A tryptophan on a helix of the target stands out at this binding site, its broad indole ring lying among a mix of polar and nonpolar side chains. The target is the calponin-homology (CH) domain of human calponin-2, and the binder is a helical miniprotein of 63 residues. Every structure and binding effect described here is a computed prediction, not a measurement.

Target sequence: PQKEAELRTWIEGLTGLSIGPDFQKGLKDGTILCTLMNKLQPGSVPKINRSMQNWHQLENLSNFIKAMVSYGMNPVDLFEANDLFESGNMTQVQVSLLALAGKAK

Starting binder: NMTAPEPADAMLSPGENARALREAMAFIRKLQRELRNSSSPDERRVLRRLIREMQDLYRKLAQ

A model of the two together, with the target as the first chain:
Amino acid sequence: PQKEAELRTWIEGLTGLSIGPDFQKGLKDGTILCTLMNKLQPGSVPKINRSMQNWHQLENLSNFIKAMVSYGMNPVDLFEANDLFESGNMTQVQVSLLALAGKAK
Amino acid sequence: NMTAPEPADAMLSPGENARALREAMAFIRKLQRELRNSSSPDERRVLRRLIREMQDLYRKLAQ
């Protein structure tokens, strides 16, 4: 809860977008996270799908993950698309986003 | 009706499901091309994981 609140403040502050009351549900479509990467490294995610279709949202997450690699993230700190999309491992999602925030400083 | 409705993504029409499968396969093939063209060990590792993950999800869509 404390780390989630820190991440909310950072992500919402940098993107100007609201995640909403449910952290996983707010991030699962990938649009906020892709926007975040473009703020950190302009042009890193040139296409963001704004679709309710599951596959388009999974593509967003895959593109975000690829952008983190290009940004220089350690592969052990990455999450898999389903860790977020189906709440498969939200702990790893938090680890990854905290590492990203640390790198961006 | 004796069962609850399935989630929205599970209620695709046959035509919508076929389109979703084609789009999913096209994305997987794009990742495979990126892997073949990558010389970065870290990028290659991540692409292999993404491809595997997307292939597993493709199989779910095909059920």
């Amino acid at each position: 809860p404390q780390k989630e609140a820190e991440l909310r403040t950072w992500i919402e502050g940098l993107t100007g977008l609201s995640i909403g009351p449910d952290f996983q549900k707010g991030l699962k479509d990938g649009t906020i996270l892709c926007t975040l990467m473009n703020k950190l490294q302009p042009g890193s995610v040139p296409k963001i799908n704004r679709s309710m279709q599951n596959w388009h949202q999974l593509e967003n997450l895959s593109n975000f993950i690829k952008a983190m690699v290009s940004y220089g993230m350690n592969p052990v700190d990455l999450f898999e698309a389903n860790d977020l999309f189906e709440s498969g491992n939200m702990t790893q999602v938090q680890v990854s986003l905290l590492a990203l925030a640390g790198k961006a400083k | 009706n004796m069962t609850a409705p399935e989630p929205a993504d599970a209620m695709l029409s046959p035509g919508e499901n076929a389109r979703a499968l084609r789009e999913a396969m096209a994305f997987i093939r794009k990742l495979q091309r990126e892997l073949r063209n990558s010389s970065s060990p870290d990028e290659r590792r991540v692409l292999r994981r993404l491809i595997r993950e997307m292939q597993d999800l493709y199989r779910k869509l095909a059920q």

That tryptophan is W55, and at the start the binder's A24, F27, M54 and L57 gather around it. The target's K66 forms a salt bridge with binder E34 and rests against binder L31, L47 and L50. The binder's third helix also reaches target V69, P75, L78 and the stretch from E80 to N82. Each trial makes one or more swaps in the best binder so far, called the reference.

Q: Is this binder improved by F27I?

A: It appears not; predicted binding worsens sharply. The binder's F27, in helix 2, lies against target W55, E59 and S62, whereas the variant has no reliable placement. Isoleucine is also hydrophobic, so the trouble may be its shape, which branches right beside the backbone.

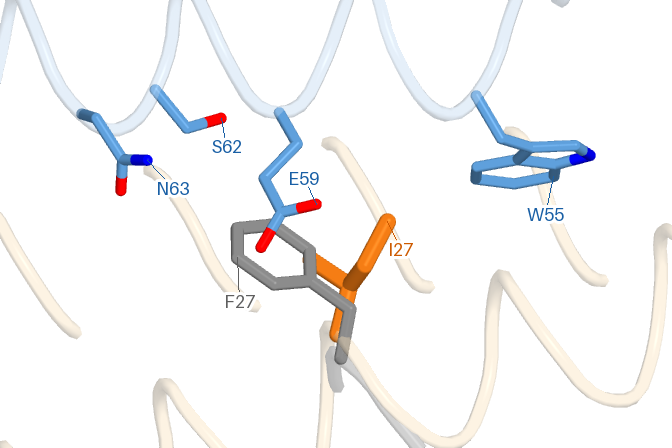
F27I beside target W55, E59, S62 and N63, with the old side chain gray, the new one orange and target residues blue. Dashes in these pictures mark polar contacts in a single prediction; some don't hold up in repeat predictions, and the text doesn't count them.

Q: Does F27Y+R45I+M54N+D56T undermine what the reference already does well?

A: Yes, severely, according to the prediction. Binder F27 and M54 both touch target W55, while R45 and D56 contribute little contact. The variant cannot be placed with confidence. Adding polar groups around the indole is a plausible cause, though no swap is isolated.

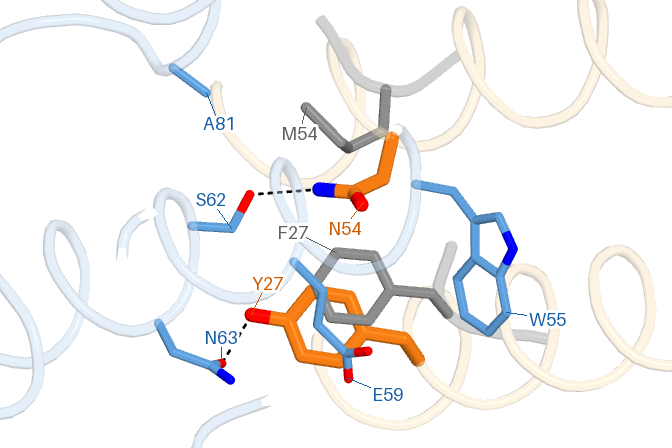
F27Y and M54N with target W55, E59, S62, N63 and A81.

Q: Rank A24Y+F27M against the reference: which is expected to bind more strongly?

A: The reference, by far. Both swaps alter helix 2 where it meets target W55, and no dependable binding arrangement remains. Tyrosine may overfill the space that alanine occupies, or flexible methionine may be a poor substitute for the ring.

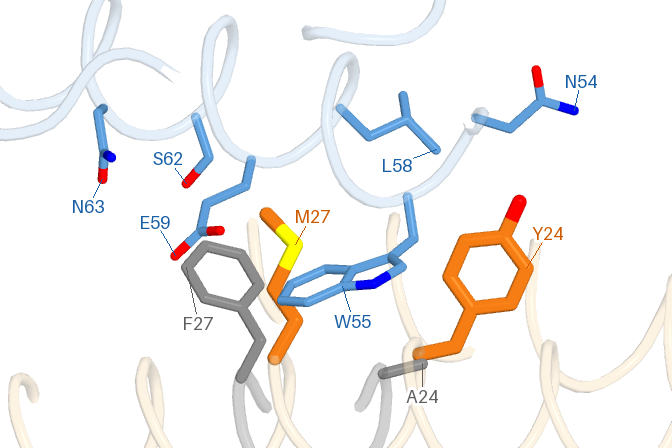
A24Y and F27M near target N54, W55, L58, E59 and S62.

Q: What does A24V+D42A+E43A+M54L do to the strength of the complex?

A: It greatly weakens the modelled complex, leaving the binder's position uncertain. In the reference, binder A24 and M54 touch target W55, D42 meets target P75, and E43 grazes target V69. Reshaping two neighbours of the indole together might spoil the fit, but any of the swaps could contribute.

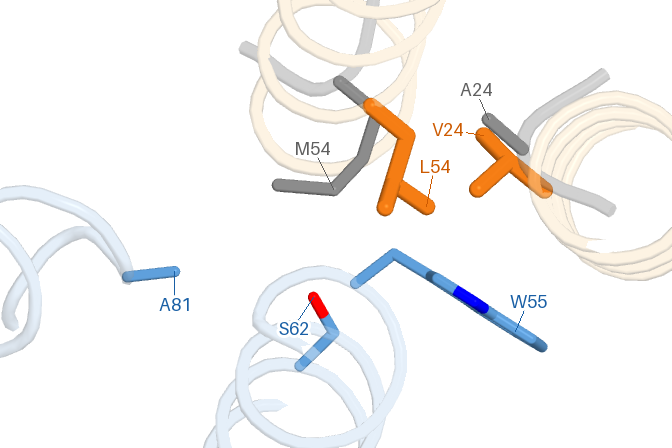
A24V and M54L with target W55, S62 and A81.

Q: What's the likely effect of E53F+L57V?

A: Likely no real change in predicted binding. In binder helix 3, F53 gives up glutamate's hydrogen bonds to the backbone of target A81 and N82, but removes a negative charge near target E80 and lies against L58 and A81. The shorter V57 hardly reaches target W55 and L58, and W55 trades binder A24, F27 and M54 for M11 and A20. Gains and losses may cancel, and the starting binder remains the reference.

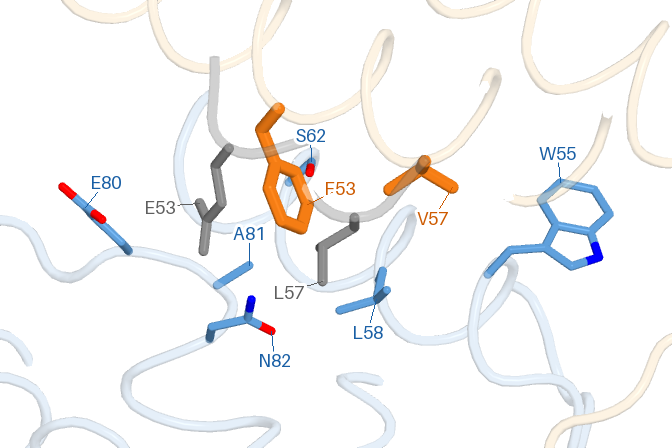
E53F and L57V among target W55, L58, E80, A81 and N82.

Q: Is this binder improved by E6D+A8E+R45I+L57Y?

A: It appears so, with a large predicted gain, and all four swaps enter the reference. In helix 3, Y57 keeps leucine's contacts with target W55 and L58 and extends to N54. Binder D6, E8 and I45 only brush the target, while V46 gains contact with target P75. A broad ring beside the indole is the most suggestive explanation, but this trial cannot assign the credit.

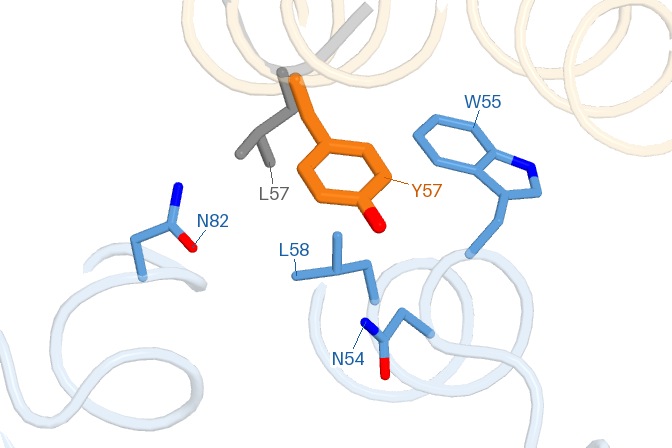
L57Y beside target N54, W55, L58 and N82.

Q: Does A24V undermine what the reference already does well?

A: No, it builds on it: predicted binding improves, and V24 is carried forward. Like alanine, valine touches target W55, and its extra methyl groups probably fill the space more snugly, although binder L47 loses contact with target K66. The earlier loss involving A24V thus seems to reflect its companion swaps or the different background.

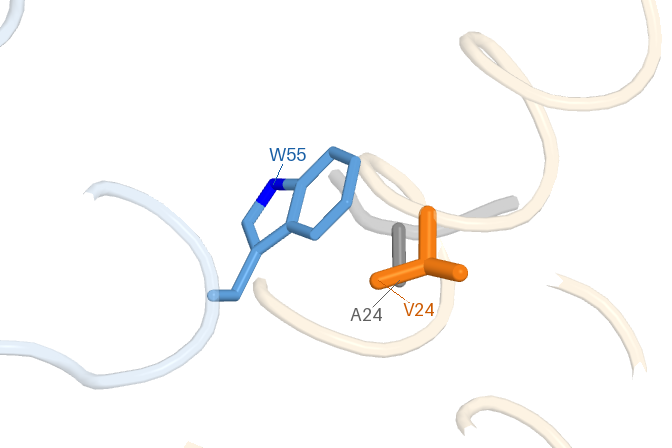
A24V next to target W55.

Q: Rank Y57I against the reference: which is predicted to bind more strongly?

A: The reference, by a wide margin. Binder Y57 rests on target W55 and L58, and with isoleucine no convincing complex emerges. This single swap supports a role for the tyrosine itself, perhaps because its flat ring covers surface that a short, branched chain cannot.

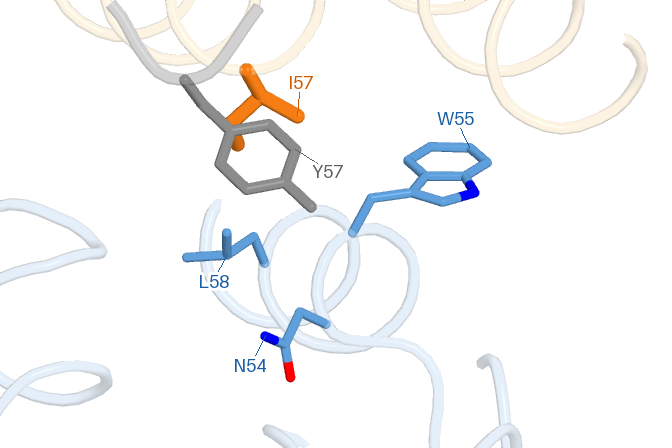
Y57I with target N54, W55 and L58.

Q: What does E43M do to the strength of the complex?

A: Nothing notable in the prediction, so it is not kept. Methionine in helix 3 settles against target V69, which glutamate only grazes, and binder L47 regains target K66. Meanwhile, binder D6 and D9 lose contacts with target N54, possibly offsetting the added packing.

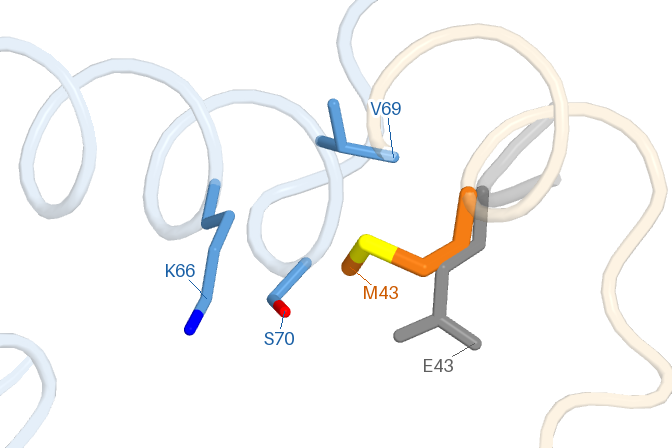
E43M near target K66, V69 and S70.

Q: What's the likely effect of L50N+M54Y?

A: A heavy loss in predicted binding, with no trustworthy pose. In helix 3, binder L50 sits against target S62, I65 and K66, and M54 against target W55. Asparagine puts a polar amide into a packed position and tyrosine adds rigid bulk, so either could be responsible.

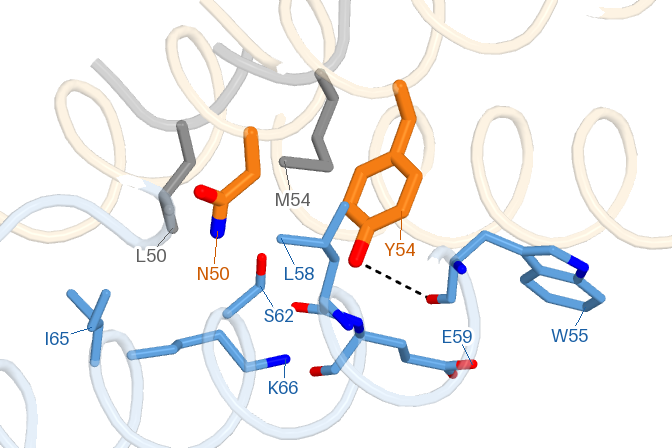
L50N and M54Y facing target W55, L58, S62, I65 and K66.

Q: Is this binder improved by N17R?

A: It appears not; predicted binding is about the same, and the reference stands. Neither side chain at this helix 2 position keeps in touch with the target. New contacts elsewhere, from binder M2 to target N82 and E86 and from binder E43 to target V69, bring no evident benefit.

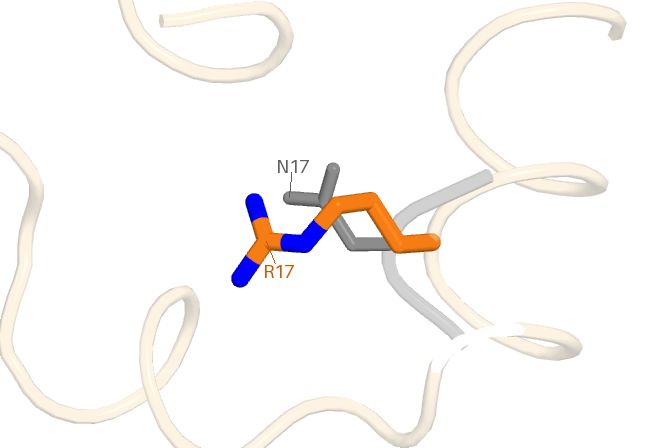
N17R, with no target residue near enough to be drawn.

Q: Does E23W+F27H+L50E+E53M undermine what the reference already does well?

A: Yes, predicted binding collapses and the pose becomes unreliable. The swaps remove binder E23's hydrogen bonds to target W55 and H56, and E53's to target A81 and N82. They also make the packed positions 27 and 50 more polar. Burying a charge near target I65 could be costly, but the effects cannot be separated.

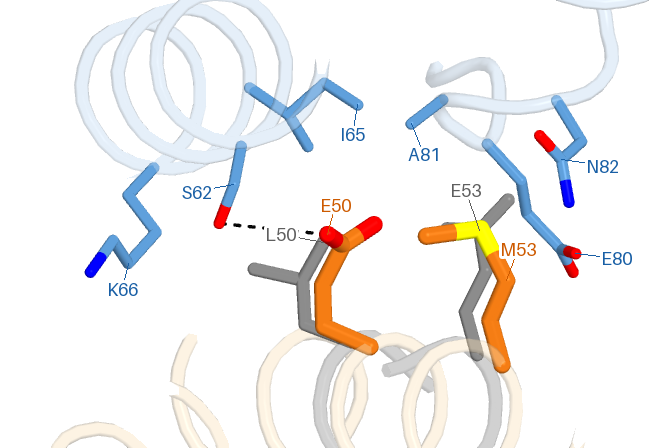
L50E and E53M with target S62, I65, K66, E80, A81 and N82.

Q: Rank F27S against the reference: which is expected to bind more strongly?

A: The reference binds more strongly in the prediction. Serine still touches target W55 but no longer reaches S62, and binder L12 and E23 lose packing on target Q53 and W55, respectively. New contacts near the binder's N terminus apparently fail to make up for the missing hydrophobic bulk.

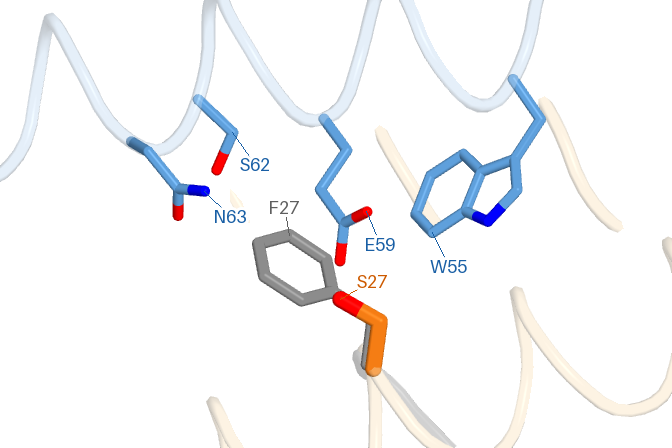
F27S beside target W55, E59, S62 and N63.

Q: What does E16L+L50W do to the strength of the complex?

A: It weakens the computed complex drastically, and no clear binding mode survives. Binder E16 only skims target Q53, whereas L50 nestles against target S62, I65 and K66. Crowding by tryptophan is therefore the likelier cause, though it is not tested alone.

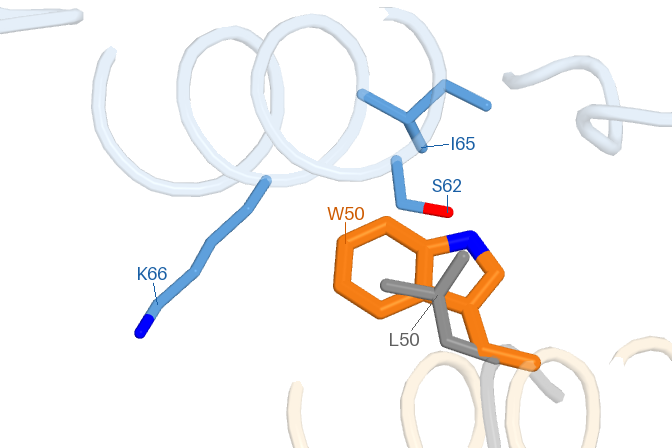
L50W against target S62, I65 and K66.

Q: What's the likely effect of D9S+F27M+L31Y+M54L?

A: A steep loss in binding is predicted. Binder D9 hydrogen-bonds to target N54, F27 and M54 flank target W55, and L31 leans on target K66. Several contact points change together, and without a credible model of the new complex, the contacts cannot say which matters most.

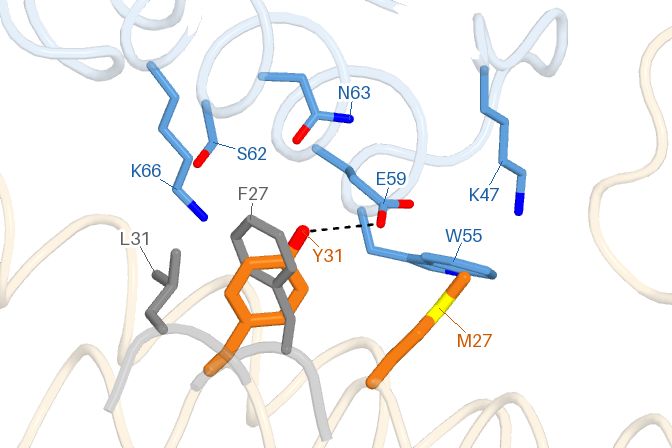
F27M and L31Y near target W55, E59, S62, N63 and K66.

Q: Is this binder improved by D9K+L31W+E34W+L50W?

A: It appears not; predicted binding is far worse and the placement is doubtful. Target K66 loses its salt bridge with binder E34, and three of its neighbours become tryptophans, probably too much bulk for the space. D9K also reverses the charge of a residue that hydrogen-bonds to target N54.

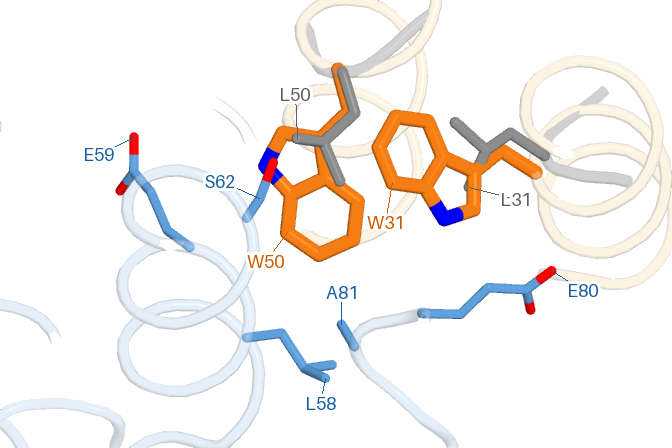
L31W and L50W, with the old binder laid onto the new pose, near target L58, E59, S62, E80 and A81.

Q: Does D9L+E34Y+M54F+K60R undermine what the reference already does well?

A: Yes, it badly undermines predicted binding, and the variant finds no settled position. K60R keeps the charge that pairs with target E86, but D9L and E34Y remove the carboxylates serving target N54 and K66. M54F puts a stiff ring beside target W55. Lost polar contacts and crowding may both contribute.

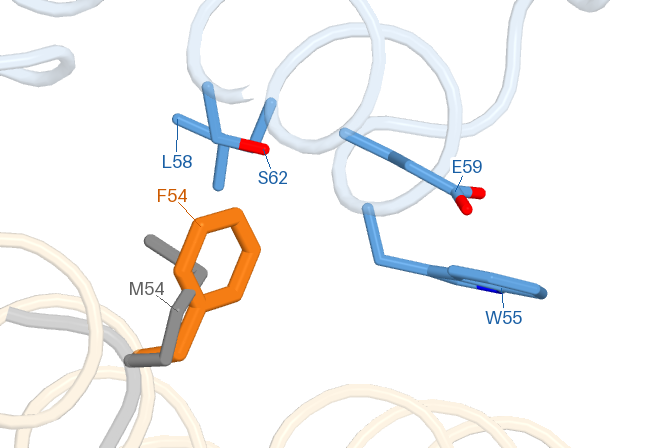
M54F with target W55, L58, E59 and S62.

Q: Rank F27L against the reference: which is predicted to bind more strongly?

A: Neither; they look equivalent, and F27 stays. Leucine contacts target L58 and E59 in place of W55 and S62. The binder's N terminus picks up target L58, A81 and N82, while contacts with target N54 are lost. Given the isoleucine and serine results, position 27 seems to suit hydrophobic bulk that does not branch beside the backbone.

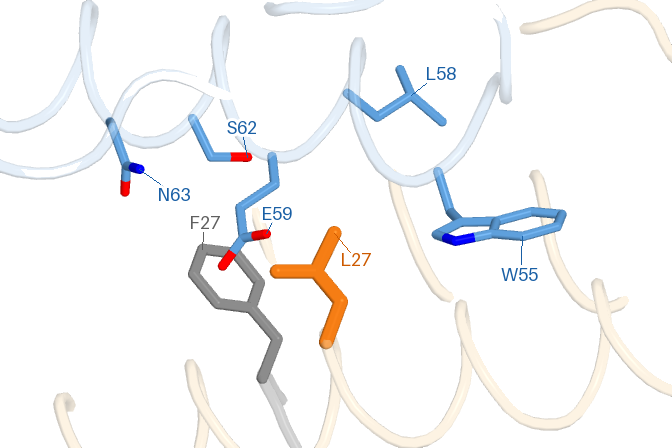
F27L among target W55, L58, E59, S62 and N63.

Q: What does E43A+E53F do to the strength of the complex?

A: It strengthens the predicted complex, and both swaps are kept. A43, like glutamate, only grazes target V69. F53 exchanges hydrogen bonds for packing on target L58, A81 and N82, and removes a like charge near target E80. Binder L47 regains target K66, while L50 loses target I65. The phenylalanine plausibly drives the gain, but it is never tried alone, and its earlier pairing with L57V is neutral.

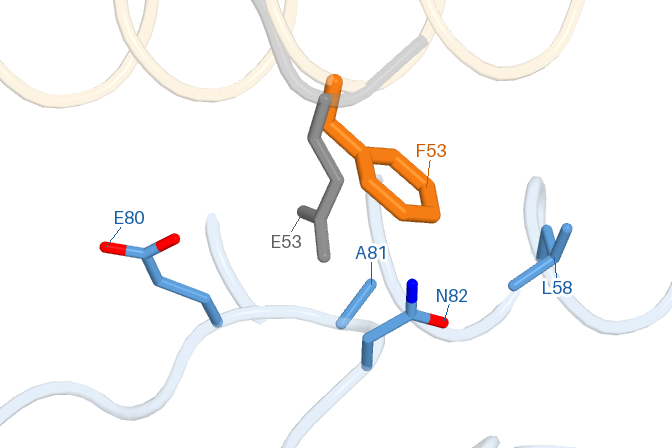
E53F beside target L58, E80, A81 and N82.

The best design in the series carries E6D+A8E+A24V+E43A+R45I+E53F+L57Y. It is predicted to bind far better than the starting binder, and its interface is modelled with confidence.

Final binder: NMTAPDPEDAMLSPGENARALREVMAFIRKLQRELRNSSSPDARIVLRRLIRFMQDYYRKLAQ

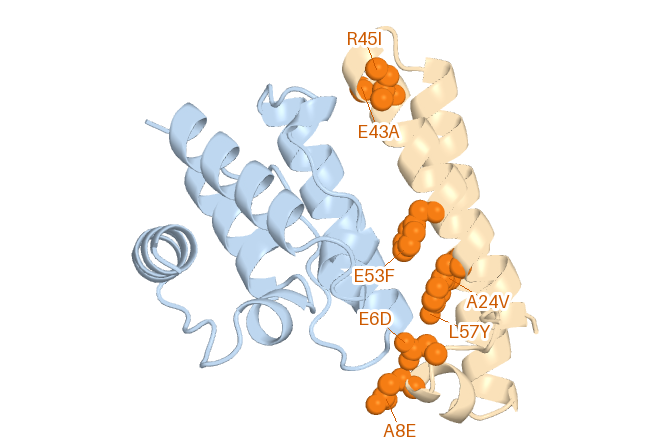
The whole final complex, with the target pale blue, the binder pale orange and side chains that differ from the start as orange spheres.

The predictions favor a binder that surrounds target W55 and nearby L58 with closely fitted, largely nonpolar side chains. On the binder, that means valine over alanine at 24, phenylalanine or leucine at 27, and tyrosine at 57. Methionine is the safest choice at 54, since every replacement fares poorly, though always alongside other swaps. At 53, the best design offers phenylalanine to target L58, A81 and N82 instead of placing an acid near E80.

Around target K66, the favored arrangement keeps binder leucines at 31, 47 and 50 and a glutamate at 34 for the salt bridge, with binder V46 covering target V69, P75 and L78. Binder D6 and D9 supply hydrogen bonds to target N54, and binder E23 to target W55 and H56. Support for these positions comes from contacts and combined swaps, so it is less direct. The single swaps at binder 17 and 43 make little difference.

The predictions most clearly disfavor isoleucine at binder 27 or 57 and serine at 27. More tentatively, they argue against polar or oversized residues at 50, large rings at 24, 31 and 54, and giving up the acids at 9, 23 and 34.